# Mutating a minibinder against the acid stress protein IbaG

Target, IbaG from Enterobacterales: MENHEIQTVLMNALSLQEAHVSGDGSHFQVIAVGEVFDGMSRVKKQQAVYGPLAEYIADNRIHALSIKAYTPQEWARDRKLNGF

Starting design, a 93-residue minibinder: SLTPEEKEKFEEAQKPLEKLLEPIYIKTFRLKSERKKRRMVRLIRRLIRLVSNPKSTKRQKRRVLDKMLFTVRKNPKNFRAVMRLKRFVMANS

Predicted starting complex, target first:
């Protein structure tokens, strides 16, 4: 699965402000930035990102997935720590 | 009712949970039994509600974790991933 395909799925499913996807076609890292995450705990945000990707995990298009999820406010604080 | 400082400390303590949940999501979505998959998804959601609430009890979390273990008792890799999660949650409850 291509990085931009994951980005598009997440941007559309969660109405994200930003999504940054890196990976080797098997193992992916996702940074998701969205107002949808406001009021969610860390583990709830993780759950919200896994939902749209479940079928790709089930059919082995995604083998491993590491998620960082932020509200836009949290991202404004942390973006430099992530190299942005 | 938590202060902003207590809330932030509680949220920071959830970072290890994210890593322990990652393999459980992967293994759950790959379960061949749709019934087991649906049950595991419900149990994961219930556990997340409990661990996101600072006032939940150790017993409430243990009961959900034990139901998860029973559900995947014949799936050794999934069972081991849930056992690691249980050890962490029980030690930190």
């Amino acid at each position: 699965m291509e990085n931009h395909e994951i980005q598009t799925v997440l941007m559309n499913a969660l109405s994200l402000q930003e999504a940054h996807v890196s990976g080797d076609g098997s193992h992916f890292q996702v940074i998701a930035v969205g107002e949808v995450f406001d009021g969610m705990s860390r583990v709830k945000k993780q759950q919200a990102v896994y939902g749209p990707l479940a079928e790709y995990i089930a059919d082995n298009r995604i083998h491993a997935l590491s998620i960082k999820a932020y509200t836009p406010q949290e991202w404004a604080r942390d973006r430099k720590l992530n190299g942005f | 009712s938590l202060t902003p400082e207590e809330k932030e400390k509680f949220e920071e303590a959830q970072k290890p949970l994210e890593k322990l949940l990652e393999p459980i999501y992967i293994k759950t979505f790959r379960l061949k039994s749709e019934r087991k998959k649906r049950r595991m998804v419900r149990l994961i959601r219930r556990l997340i509600r409990l661990v996101s609430n600072p006032k939940s009890t150790k017993r409430q979390k243990r009961r959900v974790l034990d139901k998860m273990l029973f559900t995947v008792r014949k799936n050794p890799k999934n069972f081991r991933a849930v056992m690691r999660l249980k050890r962490f949650v029980m030690a930190n409850s």

All structures and outcomes here were computed, and none came from a binding measurement.

The site on IbaG was mostly helical, running from S41, the charged R42 and the hydrophobic V43, past Q46 and Q47, to a patch formed by Y50, A54 and I57 and a loop carrying N60 and I62. The binder's first helix lay along it, with Q14 and E18 at the R42 end, Y25 in the middle, and I26, F29 and R30 at the I57 end. Its second helix contributed I48 and S52. Each round mutated the working design, meaning the best so far, and was judged against it.

## Round 1: L21->A, Y25->R, F29->Y

Binder L21 rested on target V43, Y25 on Q46, Q47 and Y50, and F29 on Y50, A54 and I57. In the variant, the binder's predicted hold on the target was far weaker, and the mutations were dropped.

No reliable bound arrangement emerged. Shrinking one side chain and making two more polar may have eroded the helix's hydrophobic face, though no single mutation could be blamed.

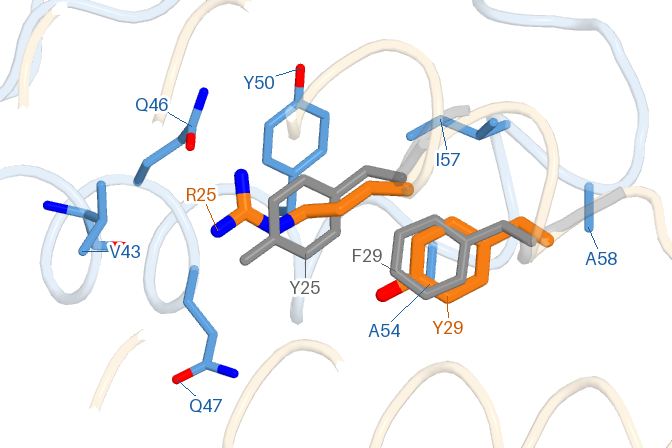
Binder F29->Y and Y25->R overlaid on the earlier pose near target Q46, Q47, Y50 and I57, with old side chains gray, new ones orange and target residues blue. Throughout, dashed lines are the polar contacts of just the one model drawn; the text goes by what most predictions agree on, which may be fewer bonds.

## Round 2: E18->Q, R45->K

Binder E18 formed a salt bridge with target R42, lay against R42 and Q46, and made a backbone hydrogen bond to Q46. Binder R45 only grazed target Q47. The variant's modelled grip on the target loosened sharply, so the starting design stayed.

The binder could not be placed with confidence. Glutamine lacks the charge for a salt bridge, which may have mattered in this sequence, but there were no new contacts to check that against.

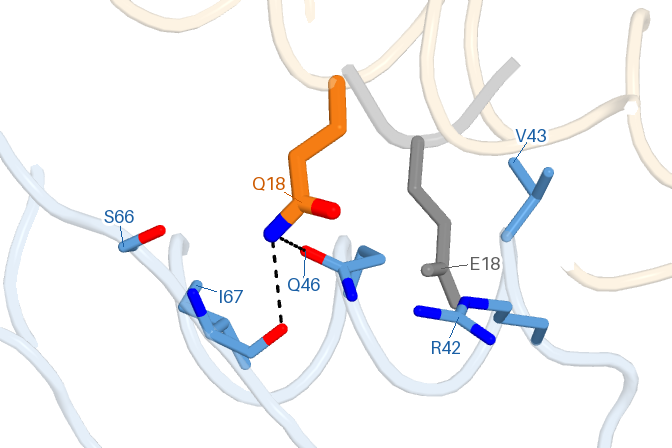
Binder E18->Q beside target R42, V43, Q46, S66 and I67.

## Round 3: Q14->R, I26->F

Binder Q14 sat against target R42 and V43 and hydrogen-bonded to their backbone, while binder I26 leaned on target I57. The pair left the design a much weaker binder in the prediction and was discarded.

The complex was too uncertain to read. An arginine beside target R42 could be repelled, and a phenyl ring could crowd target I57.

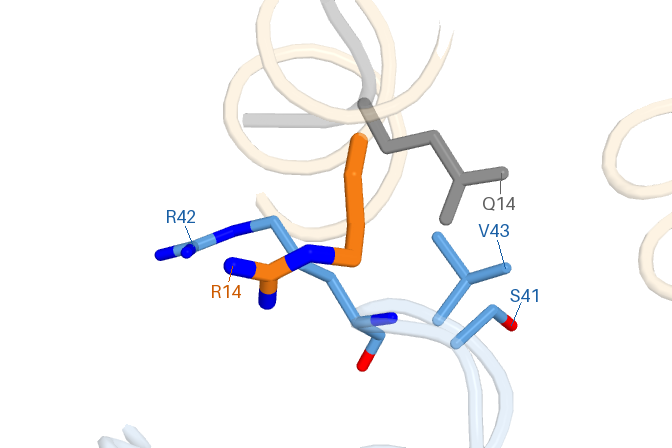
Binder Q14->R laid onto the earlier pose, with target S41, R42 and V43.

## Round 4: Y25->W, R30->T

Binder Y25 covered target Q46, Q47 and Y50. Binder R30 lay on target I57 and hydrogen-bonded to N60 and to the backbone of I57 and I62. Relative to the working design, computed affinity decreased steeply, and neither mutation was kept.

No dependable pose was found. Threonine is probably too short to reproduce arginine's hydrogen bonds, and tryptophan may have been too bulky for the tyrosine's place.

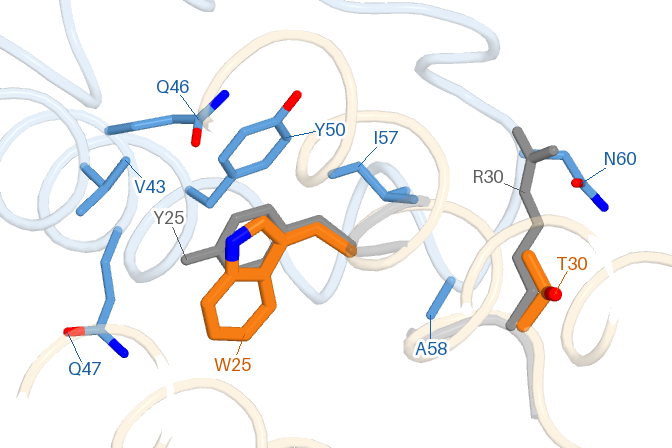
Binder R30->T and Y25->W superposed on the earlier pose, near target Q46, Y50, I57 and N60.

## Round 5: E22->V, F29->M, R45->M

Binder F29 sat on the target's Y50, A54 and I57 patch. Binder E22 brushed target Q46, Y50, L65 and S66, and binder R45 brushed Q47. Next to the working design, the variant was predicted to bind far worse and was set aside.

Its contacts could not be assigned. Methionine lacks the flat face of a ring, and valine is a poor helix former, so either packing or helix stability might have suffered.

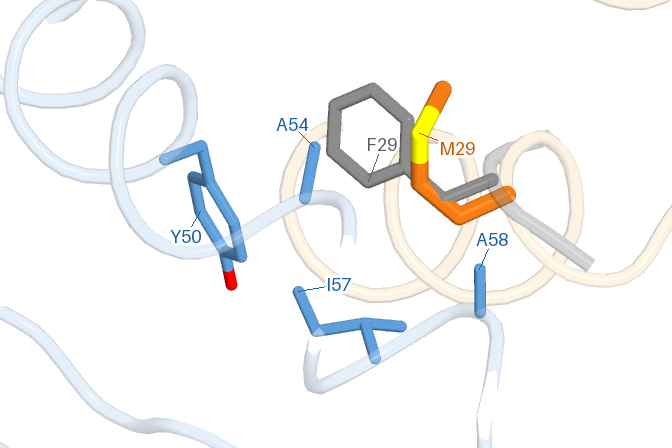
Binder F29->M on the earlier pose, facing target Y50, A54, I57 and A58.

## Round 6: E11->P, Y25->N

Binder E11 made only glancing contact with target R42, whereas Y25 lay across target Q46, Q47 and Y50. The predicted outcome was a large loss of affinity, and the working design stood.

There was no convincing docked structure. Asparagine offers much less packing surface than tyrosine, and proline may have disturbed the first helix.

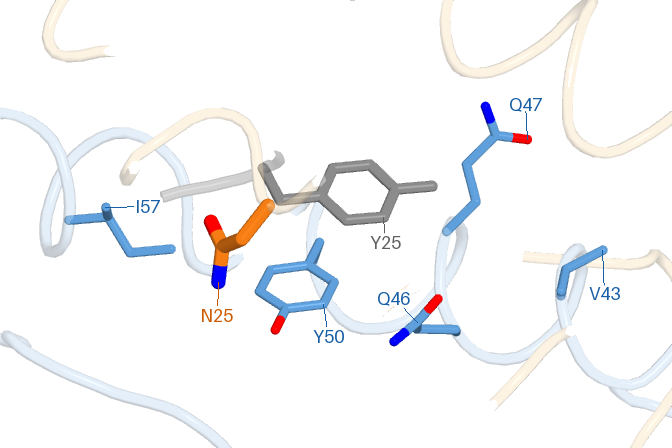
Binder Y25->N overlaid on the earlier pose, with target V43, Q46, Q47 and Y50.

## Round 7: K15->E, E22->Y, S52->Y

Binder K15 lay against target R42 despite their like charges, E22 skimmed target Q46, Y50, L65 and S66, and S52 hydrogen-bonded to target S41. The variant's computed hold was much weaker, and it went no further.

Its position on IbaG was unresolved. Reversing the charge beside R42 looks helpful on paper, but any benefit may have been outweighed by fitting two large tyrosines into the interface.

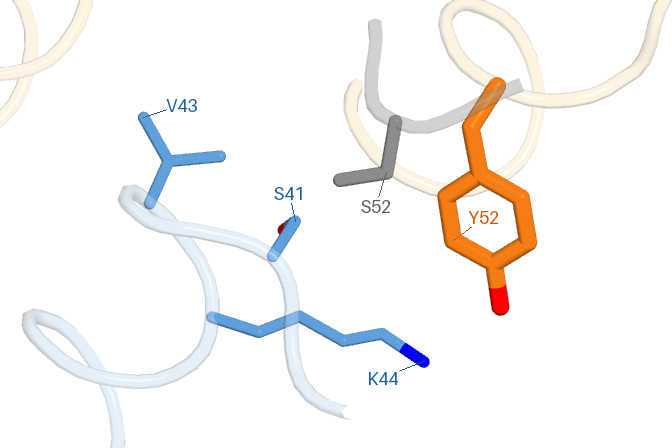
Binder S52->Y laid onto the earlier pose, beside target S41, V43 and K44.

## Round 8: L21->M, Y25->L

Binder L21 touched target V43, and Y25 touched target Q46, Q47 and Y50. The predicted grip loosened greatly, and both mutations were dropped.

No trustworthy complex came out. Methionine is a mild substitute for leucine, so losing the aromatic ring at position 25 seemed the likelier cause, although it was not tested alone.

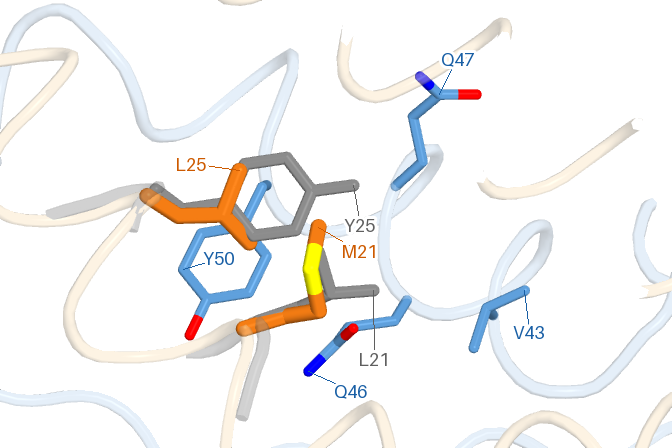
Binder Y25->L and L21->M on the earlier pose, near target V43, Q46, Q47 and Y50.

## Round 9: F10->E, K19->P

Binder F10 and K19, both in the first helix, had no lasting contact with the target. Mutating them left a far weaker predicted binder, which was not kept.

The binder had no well-defined placement, and lost contacts could not account for that. Proline lacks the backbone NH needed within a helix, so it may have bent the binding face. F10 might also have supported the binder's own fold.

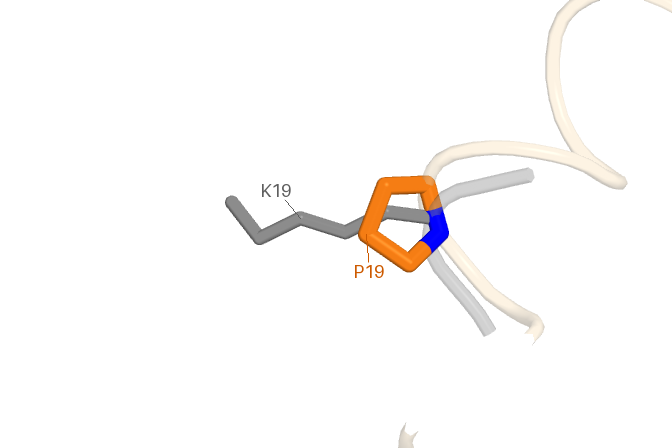
Binder K19->P superposed on the earlier pose, with no target residue near enough to draw.

## Round 10: E11->M, E22->Q, I26->V

Binder E11 lightly touched target R42, E22 did the same with target Q46, Y50, L65 and S66, and I26 pressed on target I57. Expected affinity fell far below that of the working design, which remained the starting sequence.

The bound geometry was uncertain. Valine may have reached I57 less well, and removing two negative charges from an already basic binder could also have contributed.

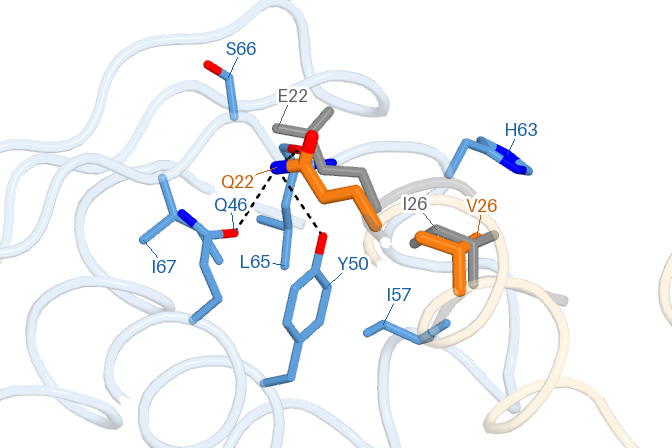
Binder E22->Q and I26->V with target Q46, Y50, I57, L65 and S66.

## Round 11: A13->K, P16->V

Neither A13 nor P16, in the binder's first helix, consistently touched the target. Next to the working design, the variant was predicted to bind far better, and it became the new working design.

K13 and V16 made no steady target contact either, so the effect was presumably indirect. Removing a proline may have regularized the helix between Q14 and E18, though the lysine's share could not be separated. Elsewhere, binder E11 now formed a salt bridge with target R42 and binder R45 settled against Q47, while binder L17 and S52 kept only faint contacts.

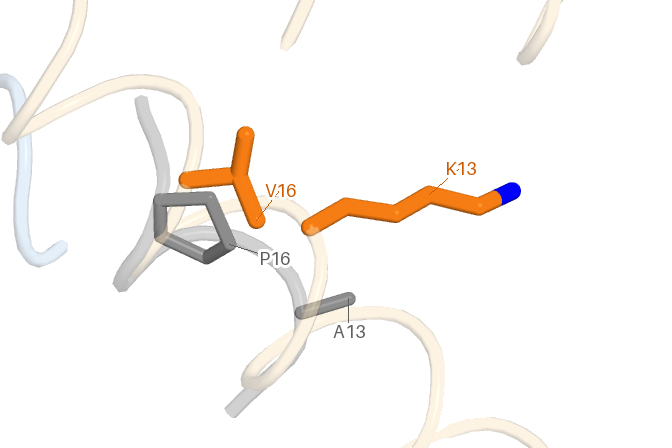
Binder A13->K and P16->V, with no target residue close enough to be shown.

## Round 12: E18->F, L21->D, Y25->L

Binder E18 paired with target R42 and contacted Q46, L21 met target V43, and Y25 spanned target Q46, Q47 and Y50. The prediction was a large loss of affinity, so the round 11 design stayed.

No pose could be trusted. The mutations removed a salt bridge and the tyrosine ring and put a charge beside hydrophobic V43, any of which could have been costly.

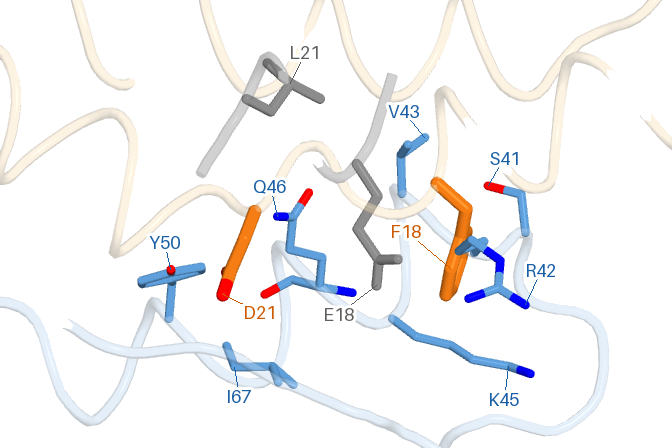
Binder E18->F and L21->D overlaid on the earlier pose, near target R42, V43, Q46 and I67.

## Round 13: E11->Y, L21->K, Y25->F

Binder E11 held its salt bridge to target R42, L21 rested on target V43, and Y25 lay on target Q46, Q47 and Y50. The variant's modelled hold was far weaker, and it was discarded.

The interface could not be resolved. Phenylalanine preserved the ring, so the lost salt bridge and a lysine facing V43 were plausible causes, as was the missing tyrosine hydroxyl.

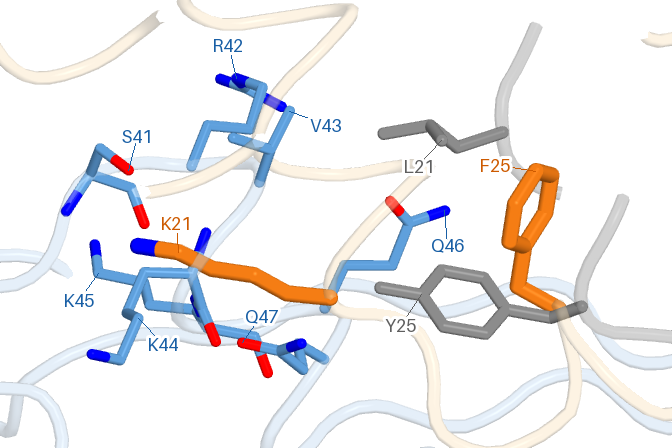
Binder Y25->F and L21->K laid onto the earlier pose, by target R42, V43, Q46 and Q47.

## Round 14: L17->K, I26->L, R30->Q

Binder L17 just reached target V43. Binder I26 and R30 both lay on target I57, with R30 also hydrogen-bonding to I57, N60 and I62. The computed grip loosened markedly, and none of the three was retained.

No clear binding mode remained. Glutamine is shorter than arginine and has fewer hydrogen-bond donors, so it probably could not bridge the same loop. Leucine's different branching may also have suited I57 less.

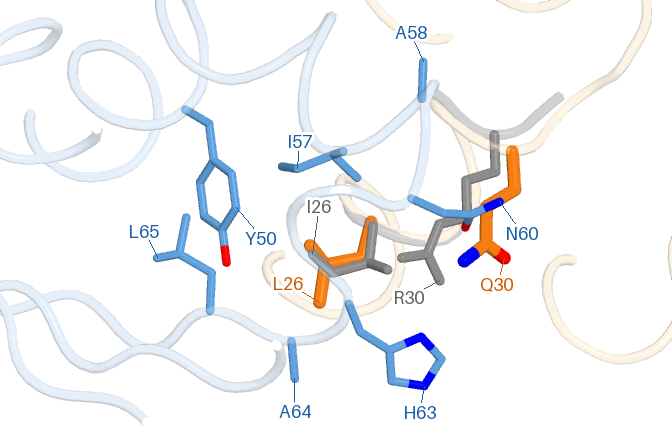
Binder R30->Q and I26->L on the earlier pose, with target Y50, I57, N60 and H63.

## Round 15: L21->M, I48->L

Binder L21 contacted target V43, and I48, from the second helix, nestled against target V43, K44 and Q47. The mutations left an about equally good binder by prediction, and the working design was unchanged.

M21 only grazed target Q46, while L48 kept V43 and Q47 but not K44. Binder R45 also lost its packing against Q47. This region apparently tolerated some rearrangement when the side chains stayed hydrophobic and similar in size. That pointed further toward Y25->L as the trouble in round 8, albeit in a different background.

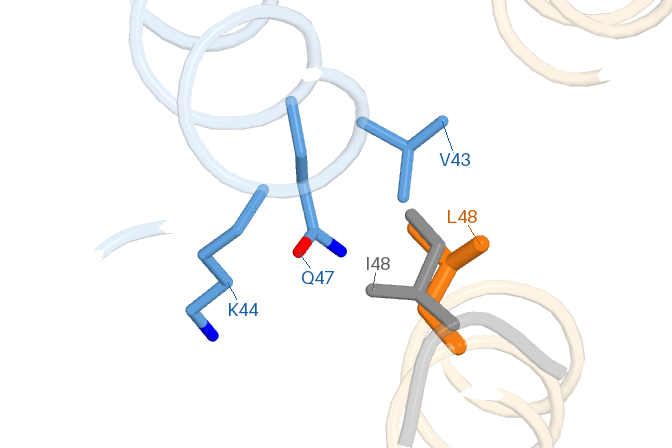
Binder I48->L beside target V43, K44 and Q47.

## Round 16: E11->W, E18->N, R30->W

Binder E11 and E18 both formed salt bridges with target R42, and R30 hydrogen-bonded to target I57, N60 and I62. Predicted affinity decreased greatly against the working design, and the variant was dropped.

It yielded no credible complex. Polar contacts at both ends of the site were probably lost together, since tryptophan cannot match arginine's several hydrogen bonds and neither new residue near R42 was charged.

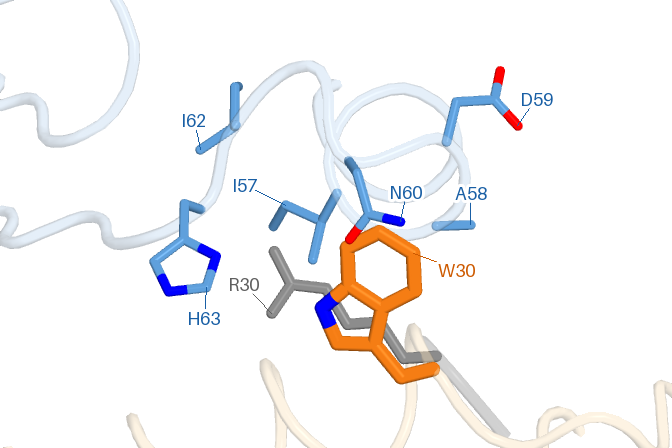
Binder R30->W superposed on the earlier pose, among target I57, N60, I62 and H63.

## Round 17: E22->V, I26->E

Binder E22 sat loosely by target Q46, Y50, L65 and S66, and I26 leaned on target I57. The variant was modelled to bind far worse than the working design and was not carried forward.

Its docking was unreliable. Glutamate is a poor partner for isoleucine, which may explain the loss, although E22->V had also been part of the large loss in round 5.

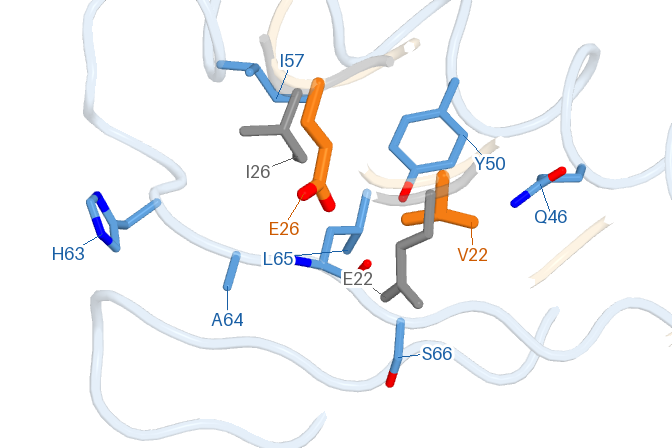
Binder I26->E and E22->V overlaid on the earlier pose, near target Q46, Y50, I57 and L65.

## Round 18: E18->Q, R45->K, S52->D

Binder E18 formed a salt bridge with target R42 and contacted Q46, R45 lay against target Q47, and S52 scarcely reached target S41. The predicted outcome was a gain of affinity, and all three mutations entered the working design.

Q18 exchanged the salt bridge for a hydrogen bond to R42, kept the other contacts, and added a hydrogen bond to the backbone of target I67. An amide can donate hydrogen bonds, which a carboxylate cannot. Binder K45 still rested on Q47, and D52 hydrogen-bonded to S41.

E18->Q and R45->K had fared far worse in round 2, without D52, K13 or V16. The difference could have come from the aspartate, from the round 11 background in which binder E11 also paired with R42, or from both.

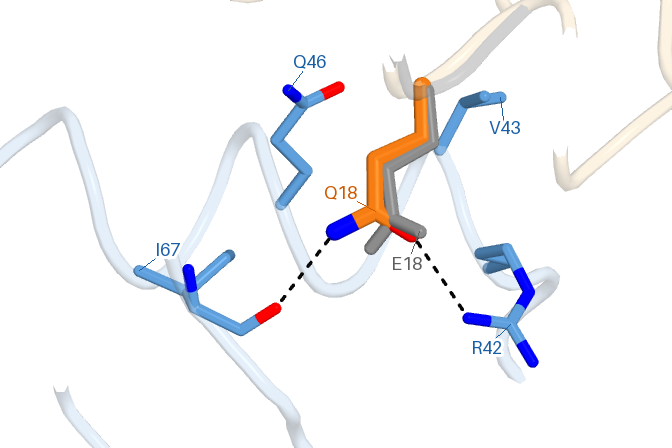
Binder E18->Q with target R42, V43, Q46 and I67.

## The final design: A13->K, P16->V, E18->Q, R45->K, S52->D

The round 18 variant was the best overall, with far better predicted binding than the start.

Final sequence: SLTPEEKEKFEEKQKVLQKLLEPIYIKTFRLKSERKKRRMVRLIKRLIRLVDNPKSTKRQKRRVLDKMLFTVRKNPKNFRAVMRLKRFVMANS

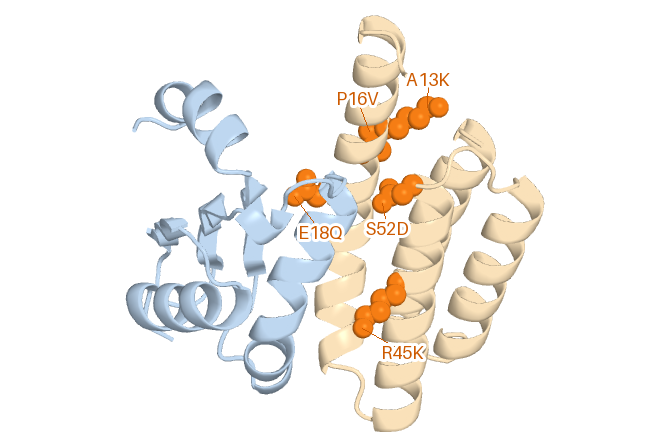
The whole final complex, with the target pale blue, the binder pale orange and side chains that differ from the start as orange spheres.

## What IbaG wants from a binder

The predictions favored a helix with a hydrophobic middle and polar anchors at each end. Around target R42, they favored an acid at binder position 11 and amides at 14 and 18 that reached the target backbone, though Q18 succeeded only alongside the other final mutations. In the middle, binder Y25 and F29 supplied rings for the surface around target Y50, and I26 supplied a branched side chain for I57. At the far end, binder R30 bridged target I57, N60 and I62. Near target V43, medium-sized hydrophobic residues suited binder positions 21 and 48, with a small hydrogen-bonding residue at 52 for target S41.

The predictions disfavored every variant that replaced binder Q14, Y25, I26, F29 or R30, put a charge at 21, or added a proline to the first helix. These changes always came with others, so the evidence against each was indirect. The largest predicted gain came from two positions with no steady target contact, one of which lost a proline, suggesting that the helix's integrity deserves as much care as its contacts.